# Mutations in an antibody Fv directed at a Chromobacterium DUF7079 protein

A tryptophan on a loop flanked by helices marked the binding site on the target, a DUF7079 family protein from Chromobacterium, possibly represented here by a single domain. All structures and binding changes below were predicted by computation, and none was observed experimentally.

Target sequence: MENEDELKELCISLSDLFAASDIDYKQIAKKAAKYQISQVENTLFNLVGPILWRECYSTTPEVWGYSGDWLWSEIQNNLTEEKNSNAIKKAYFYIRSIFIKWTIRDEWNRLKDEIHACKSQASQGQ

Starting Fv: VH: EVQLVESGGGLVQPGGSLRLSCAASGFSSIFSIYHWVRQAPGKGLEWVGWIKRFPGQANYADSVKGRFTISADTSKNTAYLQMNSLRAEDTAVYYCARGSSKSWLDIANAFNFKYWGQGTLVTVSS VL: DIQMTQSPSSLSASVGDRVTITCRASQDISSFLAWYQQKPGKAPKLLIYSASTLQSGVPSRFSGSGSGTDFTLTISSLQPEDFATYYCQQYFSLPLTFGQGTKVEIK

Predicted starting complex, target first:
């Protein structure tokens, strides 16, 4: 089931792993718990990560220009760019995804633990 | 508990160098942003510069650009201020400061300062 | 660079008074303004961010208002612990800049 609004909200929630101060893993996990872990992983590392990885290297981030709509638009633009790119660029995008996974491995592992806890609590609540 | 602790202040002659440290605890985001803010005796607050812990990119106020370098240790959750070619007007209490952004979309709150260290005094005098 | 101008530079007040401090930005900063309290020998303490949002743990007698270029910090009923220096700070653009400060003294 591909609900565009639900996918957008998941992307917005996962973007909080890139927060500059505190990460509320329980809040992110509550949103993510209704999806399979593999889908959350794909969304994080192939949709959200490439956008916010690029922003990490900005010299003057636009601190007041970001929104959920901005993020979603950038994700759509990036997907189009990846689809239309040559083989060398595609290899770069793949390698970048690997570096993103390595860089935030601890944060991703902690989020997975919280997602698992949310799923376990829902099962027990029955 | 969140804590910021500055160290490394002291007395130094004009033209000298000094290295300040800011040890942070209670934060775990690798995308942390550290600020340095100083206050000359009897004067107001002056922003010195900032750094993104990852990828280690920094920005500076014009008054210190070329003389001061901000860096971060990704393994220790520590930021540094290397001060070179010190002048009498650099005499101040130096604070490490951080915001409380909990969302990528709320990144602007990394640029107002919920968290401050106790400050460390730098005196530049012959 | 955005200059931040506070008024007054100092004031004297009694416990229970309403105190108003103003801050003017040299250009439109939307609502990207913070207020700090600083006591002698201490680091600044964040009171208000986003012009009007009260920081957690800050007493409700503190309030902020304004947008664009003109901003106000109000203390509705001054308490003994409120005698301090107050600073505004813009975070609309780099470099980050502070007002010159307003010292609130006991009358």
């Amino acid at each position: 089931m591909e609900n565009e609004d639900e996918l957008k909200e998941l992307c917005i929630s996962l973007s909080d792993l890139f927060a500059a101060s505190d990460i509320d893993y329980k809040q992110i996990a509550k949103k993510a718990a209704k999806y399979q872990i593999s889908q959350v992983e794909n969304t994080l590392f192939n949709l959200v990560g490439p956008i916010l990885w690029r922003e990490c290297y900005s010299t003057t981030p636009e601190v007041w220009g970001y929104s959920g709509d901005w993020l979603w638009s950038e994700i759509q633009n990036n997907l189009t760019e990846e689809k239309n790119s040559n083989a060398i660029k595609k290899a770069y995008f793949y390698i970048r995804s690997i570096f993103i996974k390595w860089t935030i491995r601890d944060e991703w592992n902690r989020l997975k633990d919280e997602i698992h806890a949310c799923k376990s609590q829902a099962s027990q609540g029955q | 508990e969140v804590q910021l602790v500055e160290s490394g202040g002291g007395l130094v002659q004009p033209g000298g160098s000094l290295r300040l440290s800011c040890a942070a605890s209670g934060f775990s985001s690798i995308f942390s942003i550290y600020h340095w803010v100083r206050q000359a005796p009897g004067k107001g607050l002056e922003w010195v510069g900032w750094i993104k812990r990852f990828p280690g990119q920094a920005n500076y106020a014009d008054s210190v650009k070329g003389r001061f370098t901000i860096s971060a240790d990704t393994s220790k959750n520590t930021a540094y201020l290397q001060m070179n070619s010190l002048r009498a007007e650099d005499t101040a209490v130096y604070y490490c400061a951080r915001g409380s952004s909990k969302s990528w979309l709320d990144i602007a709150n990394a640029f107002n300062f919920k968290y401050w260290g106790q400050g460390t005094l730098v005196t530049v005098s012959s | 660079d955005i200059q931040m101008t506070q008024s007054p530079s100092s004031l004297s007040a009694s416990v229970g008074d309403r105190v108003t401090i103003t801050c003017r930005a040299s250009q439109d900063i939307s609502s990207f303004l913070a207020w700090y309290q600083q006591k002698p020998g201490k680091a600044p303490k964040l009171l208000i961010y986003s012009a009007s949002t009260l920081q957690s743990g800050v007493p409700s007698r503190f309030s902020g208002s304004g947008s664009g270029t003109d901003f106000t910090l109000t203390i509705s009923s001054l308490q003994p612990e409120d005698f301090a220096t107050y600073y505004c700070q813009q975070y609309f653009s780099l470099p980050l800049t502070f007002g010159q400060g307003t010292k609130v003294e006991i009358k």

HC and LC denote the antibody's heavy and light chains, each numbered sequentially. Every mutant was built on, and compared with, the parent sequence, meaning the best design up to that point.

## 1. LC position 32

LC p.Phe32Tyr added a hydroxyl to a CDR-L1 ring that lay against target Trp64. The mutant was a better predicted binder and became the parent sequence. Tyrosine kept the aromatic contact, and HC Ser28 gained a hydrogen bond to the backbone of target Ile23. Nothing at the mutated position clearly explained the gain.

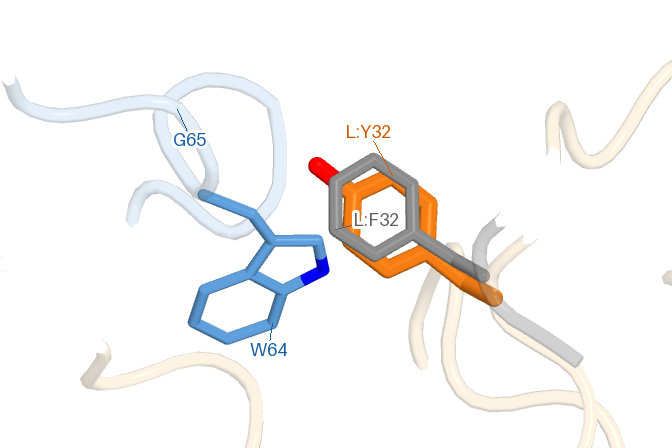
LC p.Phe32Tyr beside target Trp64 and Gly65, with the old side chain gray, the new one orange and target residues blue. Dashes in these pictures mark polar contacts in a single prediction; the text follows the consensus of the predictions, so the two can differ.

## 2. HC positions 34, 109 and 111

HC p.Tyr34Phe and p.Asn109Glu changed residues without steady target contacts, while p.Phe111Tyr changed a ring touching target Trp64. The combination was predicted to be harmful. Contacts at these positions stayed the same, but HC Lys52 lost its hydrogen bond to the backbone of target Glu55, suggesting an indirect effect.

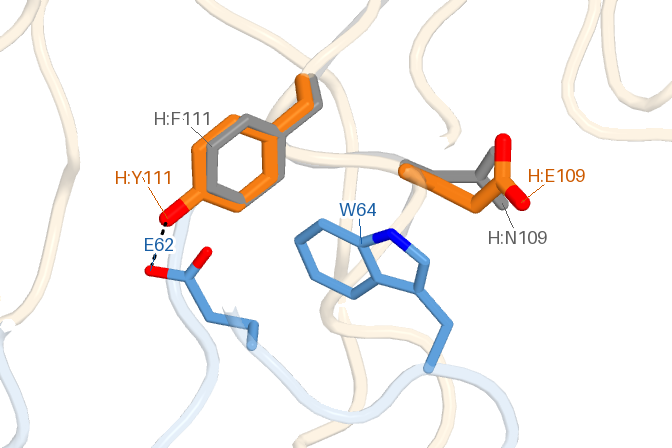
HC p.Phe111Tyr and p.Asn109Glu near target Glu62 and Trp64.

## 3. HC positions 54, 100 and 111

HC p.Phe54Ala removed a CDR-H2 ring resting on target Trp53 and Thr103. It came with p.Ser100Lys, at a residue grazing target Ser21, and p.Phe111Val, against target Trp64. This was a much poorer predicted binder. Lys100 and Val111 kept their predecessors' contacts, but Ala54 only brushed target Cys56 and Tyr57, and HC Ser28 and Ser101 lost hydrogen bonds. Uncovering the hydrophobic helical surface plausibly contributed.

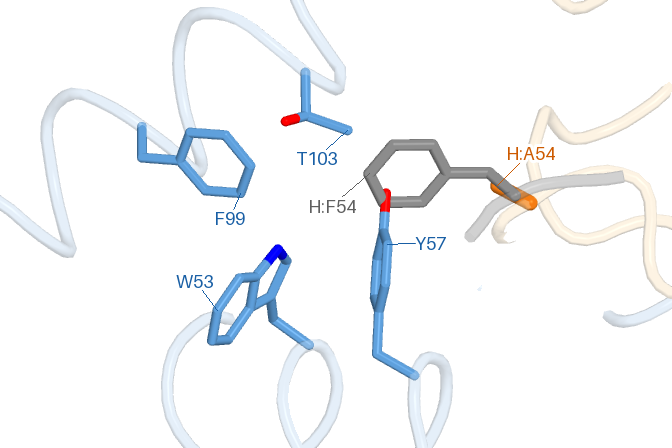
HC p.Phe54Ala among target Trp53, Tyr57, Phe99 and Thr103.

## 4. HC positions 107, 109 and 111

In CDR-H3, HC p.Ile107Pro replaced a residue touching target Tyr66, alongside p.Asn109Glu, which lay out of contact, and p.Phe111Tyr, against target Trp64. The set was predicted to be helpful and was carried forward. Pro107 settled against target Val63, Trp64 and Gly65, Tyr111 moved to Val63, and Glu109 remained unengaged. HC Ser32 gained a hydrogen bond to the backbone of target Ser21, although others were lost. Proline may have stiffened CDR-H3 in a suitable shape, but the comparison with mutant 2 did not isolate it, since that mutant also carried Phe34.

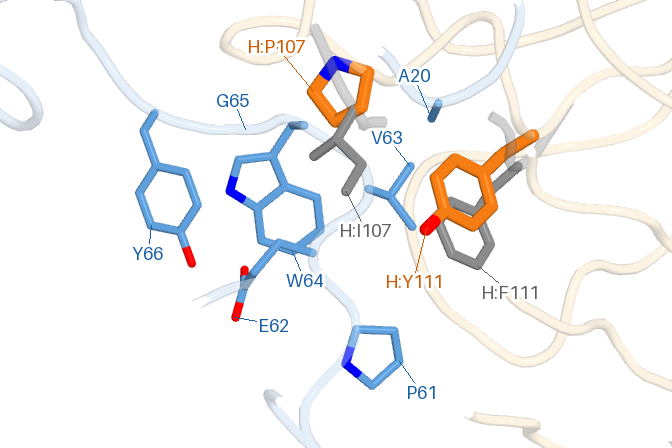
HC p.Ile107Pro and p.Phe111Tyr along the target loop from Pro61 to Tyr66.

## 5. HC positions 57 and 59, LC position 32

HC p.Gln57Asn shortened a side chain that touched target Thr59 and hydrogen-bonded to the Ser58 backbone. HC p.Asn59Leu and the reversion LC p.Tyr32Phe changed residues in light contact with target Pro61 and Trp64, respectively. A better predicted binder resulted, and it became the parent sequence. Asn57 kept the hydrogen bond, Leu59 grazed target Thr59, and LC Phe32 sat more firmly on Trp64. That closer aromatic contact may have helped, although tyrosine had been favored in the earlier background.

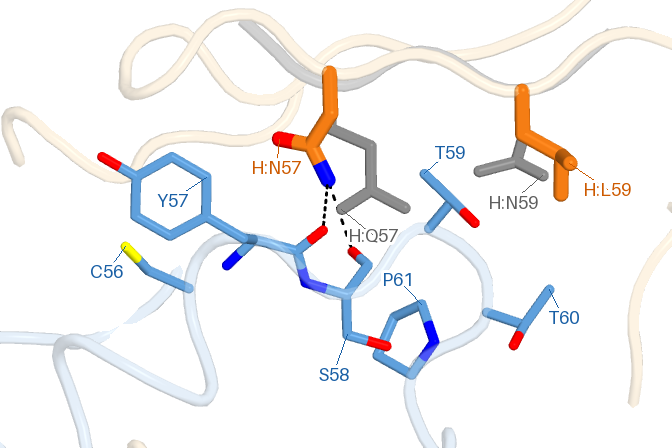
HC p.Gln57Asn and p.Asn59Leu beside target Cys56 to Pro61.

## 6. HC positions 57, 59 and 105

HC p.Asn57Gln and p.Leu59Asn reverted the residues facing target Ser58 and Thr59. HC p.Leu105Pro replaced a leucine nestled among target Ile12, Tyr66, Ser67 and Leu71, with a backbone hydrogen bond to Tyr66. These mutations were predicted to be very harmful, and the complex could not be modelled reliably. Proline lacks a backbone NH and has less reach than leucine, so it may have disrupted both interactions.

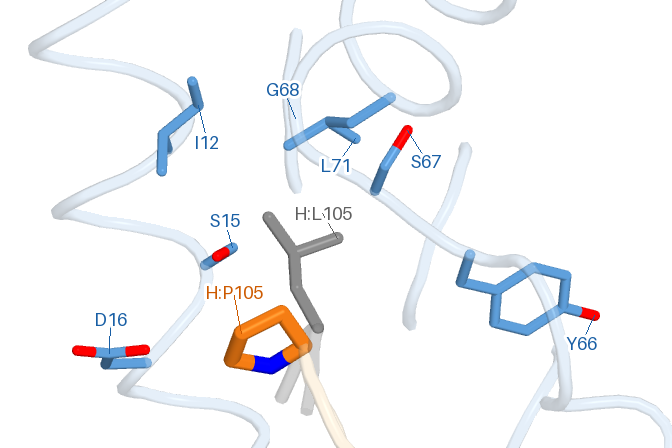
HC p.Leu105Pro with target Ile12, Tyr66, Ser67 and Leu71.

## 7. HC positions 103, 104 and 107

HC p.Trp104His replaced a ring surrounded by target Ser15, Phe18, Leu52, Glu55, Tyr66 and Trp70. HC p.Ser103Tyr enlarged a residue skimming target Asp16 and Ala19, and p.Pro107Tyr one lying on Val63 and Gly65. The mutant was a far poorer predicted binder, with no dependable binding geometry. The smaller, more polar histidine probably underfilled the largely hydrophobic pocket, though either tyrosine could also have interfered.

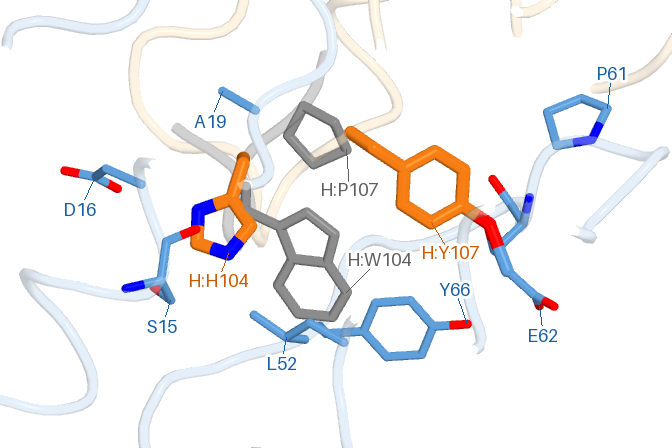
HC p.Trp104His and p.Pro107Tyr near target Ser15, Leu52, Glu62 and Tyr66.

## 8. HC positions 32, 33 and 103

HC p.Ser32Phe removed a hydroxyl bonded to the backbone of target Ser21. HC p.Ile33Leu altered a residue holding target Ala20 by packing and a backbone hydrogen bond, and p.Ser103Ala one close to Asp16 and Ala19. Together they were predicted to be severely harmful, leaving the Fv's placement uncertain. A phenyl ring cannot replace serine's hydrogen bond and may have crowded the target loop.

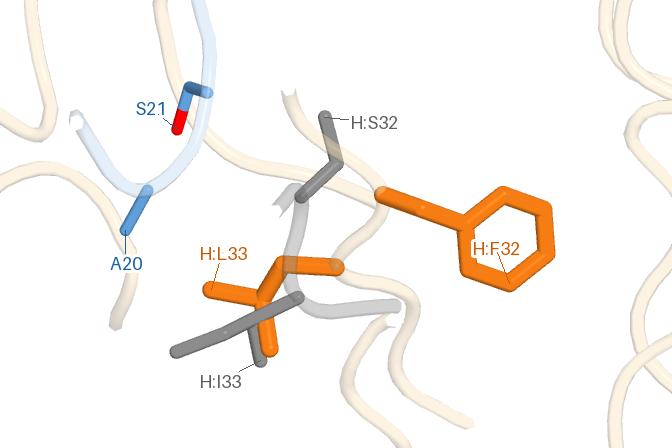
HC p.Ser32Phe and p.Ile33Leu, laid onto the parent sequence's pose, with target Ala20 and Ser21.

## 9. HC positions 55, 105 and 110

HC p.Pro55Asn changed a contact with target Cys56 and Tyr57, p.Leu105Trp enlarged the residue between target Ile12 and Leu71, and p.Ala110Glu put a charge where alanine had brushed target Ala20 and Ser21. This mutant was a much poorer predicted binder and yielded no trustworthy complex. Lost nonpolar contact, added bulk or an acid near the target's acidic loop could each have contributed.

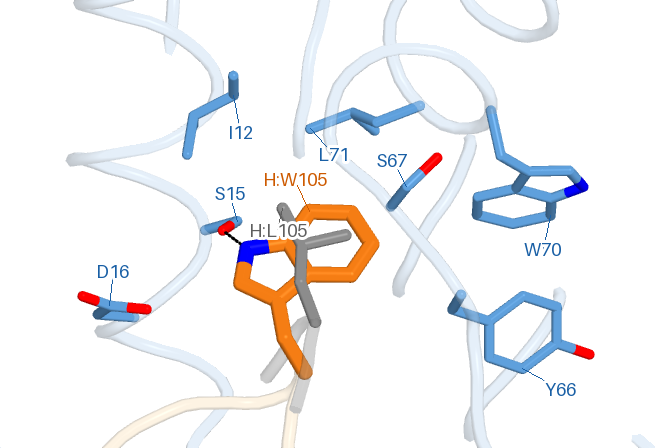
HC p.Leu105Trp with target Ile12, Ser15, Tyr66, Trp70 and Leu71.

## 10. HC position 59

HC p.Leu59Ile exchanged a residue in marginal contact with target Thr59 for its isomer. The mutation was predicted to be harmless but no improvement, and was not kept. Isoleucine made fuller contact with Thr59, suggesting that packing here mattered little.

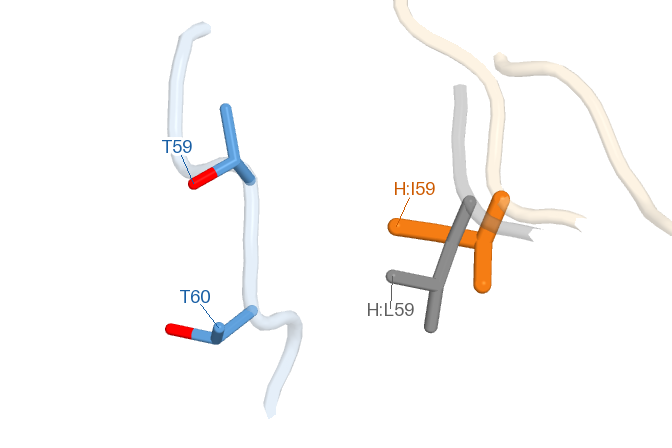
HC p.Leu59Ile next to target Thr59 and Thr60.

## 11. HC positions 57, 105 and 107

HC p.Asn57Gln lengthened the residue bonded to target Ser58, p.Leu105Trp replaced the leucine in the Ile12 and Leu71 pocket, and p.Pro107Arg removed the proline on target Val63 and Gly65. The result was a far poorer predicted binder. Gln57 bonded to the backbone of target Tyr57, Arg107 shifted to Ala20 and Tyr66, and Trp105 retained only Ile12. HC Trp104 also lost target Asp16 and Trp70, so the larger residues seemed to have unseated the tip of CDR-H3.

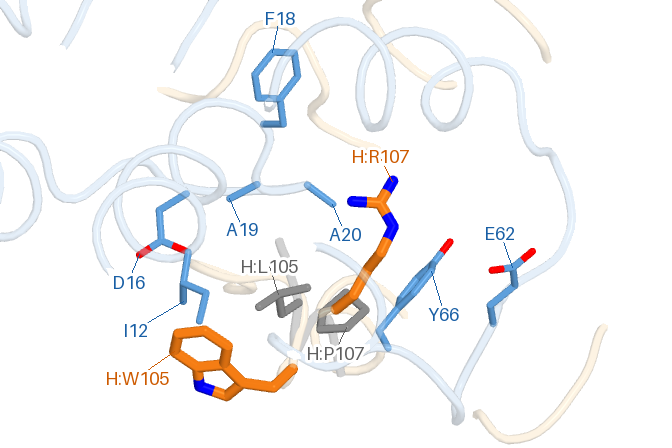
HC p.Leu105Trp and p.Pro107Arg with target Ile12, Asp16, Ala20 and Tyr66.

## 12. HC positions 50, 101 and 104

HC p.Trp50Glu changed a residue with no steady contact, p.Ser101Ile one whose backbone bonded to target Ser21 and Asp22, and p.Trp104Ile the ring in the Phe18 and Leu52 pocket. The trio was predicted to be very harmful, and no credible binding mode emerged. Like histidine, isoleucine was probably too small for that pocket, but its effect could not be separated from the others.

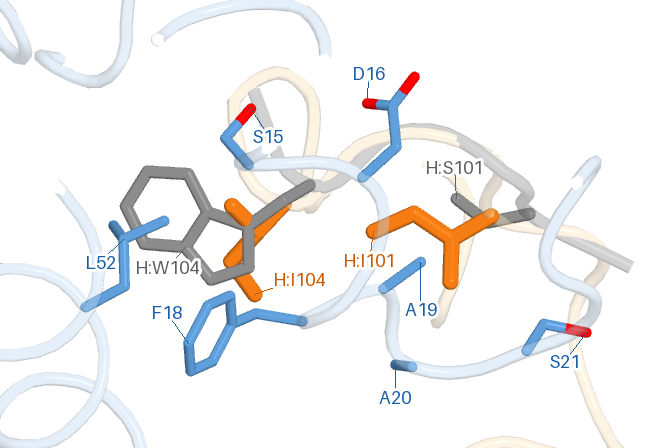
HC p.Trp104Ile and p.Ser101Ile with target Phe18, Ala20, Ser21 and Leu52.

## 13. HC positions 57 and 59, LC position 92

HC p.Asn57Gln and p.Leu59Asn again reverted the residues facing target Ser58 and Thr59, now with LC p.Phe92Tyr at a ring touching target Trp64. The mutations were predicted to be about neutral, and the parent sequence stayed. Gln57 and Asn59 hydrogen-bonded to the backbone of target Tyr57 and Thr59, respectively, while Tyr92 kept Trp64. This tolerance pointed to Pro105 as the likely problem in mutant 6.

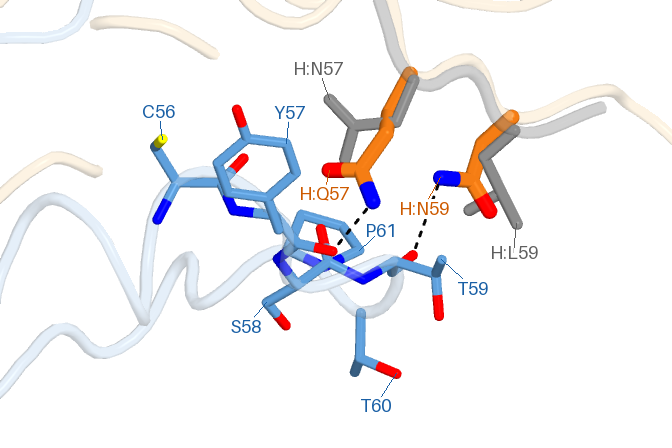
HC p.Asn57Gln and p.Leu59Asn beside target Cys56 to Pro61.

## 14. HC position 105

HC p.Leu105Trp, on its own, replaced the leucine touching target Ile12, Tyr66, Ser67 and Leu71. It was predicted to be strongly harmful. Tryptophan kept the backbone bond to Tyr66 and added a hydrogen bond to target Ser15, but lost Leu71, and LC Phe92 left target Trp64. Hydrogen bonds gained elsewhere did not compensate. The indole apparently fitted the pocket poorly, which could also account for mutants 9 and 11.

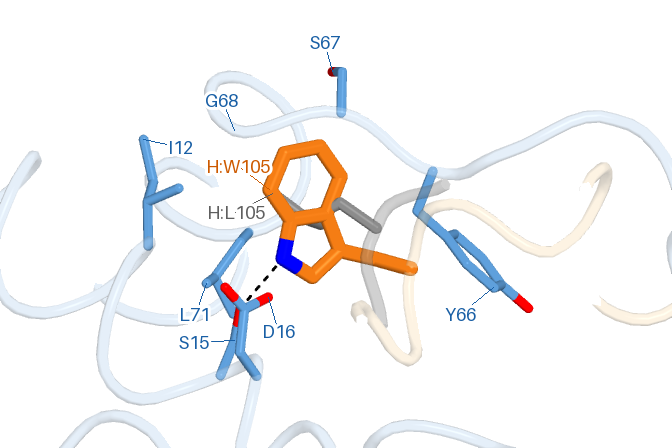
HC p.Leu105Trp with target Ile12, Ser15, Tyr66, Ser67 and Leu71.

## 15. HC positions 98 and 101, LC position 91

HC p.Arg98Lys replaced an arginine that touched target Ser21 and formed a salt bridge with Asp22. HC p.Ser101Tyr enlarged a residue bonded through its backbone to the same pair, and LC p.Tyr91Phe changed a ring grazing target Val63. The mutant was a much poorer predicted binder. Lys98 made no salt bridge, Tyr101 leaned on target Ala19 and Ala20, and Phe91 still grazed Val63. HC Ser32, Ser100 and Tyr101 no longer bonded to Ser21. Despite new hydrogen bonds from HC Gly99 and Tyr115, disruption of this polar network was the likely cause.

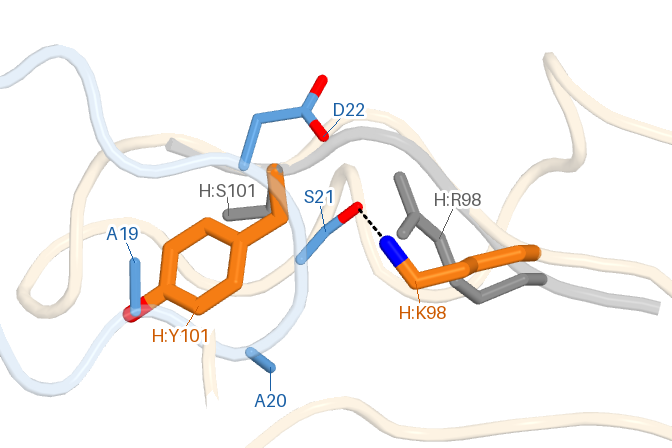
HC p.Ser101Tyr and p.Arg98Lys against target Ala19 to Asp22.

## The best design and what the target favored

Mutant 5 was the best overall and a far better predicted binder than the start, with a confidently modelled interface. It carried HC p.Gln57Asn, p.Asn59Leu, p.Ile107Pro, p.Asn109Glu and p.Phe111Tyr, with the LC back at its starting sequence.

Final Fv: VH: EVQLVESGGGLVQPGGSLRLSCAASGFSSIFSIYHWVRQAPGKGLEWVGWIKRFPGNALYADSVKGRFTISADTSKNTAYLQMNSLRAEDTAVYYCARGSSKSWLDPAEAYNFKYWGQGTLVTVSS VL: DIQMTQSPSSLSASVGDRVTITCRASQDISSFLAWYQQKPGKAPKLLIYSASTLQSGVPSRFSGSGSGTDFTLTISSLQPEDFATYYCQQYFSLPLTFGQGTKVEIK

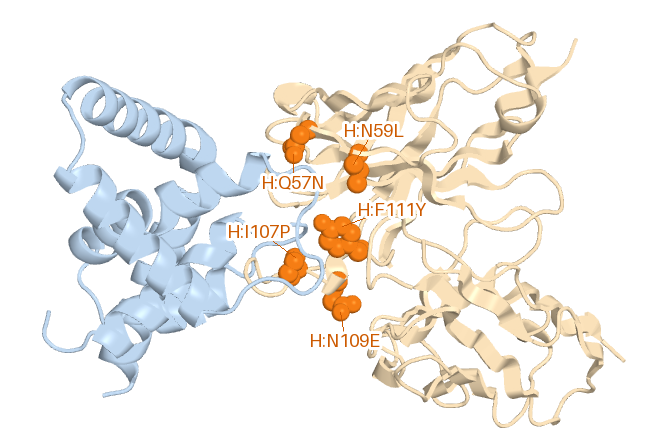
The final complex, with the target pale blue, the Fv pale orange and side chains differing from the start as orange spheres.

The predictions favored a snug hydrophobic CDR-H3 tip: HC Trp104 in the pocket lined by target Phe18, Leu52 and Tyr66, HC Leu105 against Ile12 and Leu71, and HC Pro107 on Val63 and Gly65. The target's Ala20 to Asp22 loop suited small hydrogen-bonding residues at HC 32 and 101, with HC Arg98 pairing with Asp22. Aromatic rings at HC 31 and 54 covered the helices around target Cys56, while those at LC 32 and 92 met Trp64. HC 57 and 59 tolerated the modest exchanges tried.

The clearest thing to avoid was tryptophan at HC 105. Proline there, smaller residues at HC 54 or 104, bulky ones at HC 32, 101 or 107, and lysine at HC 98 also accompanied large predicted losses, though only in combination with other mutations.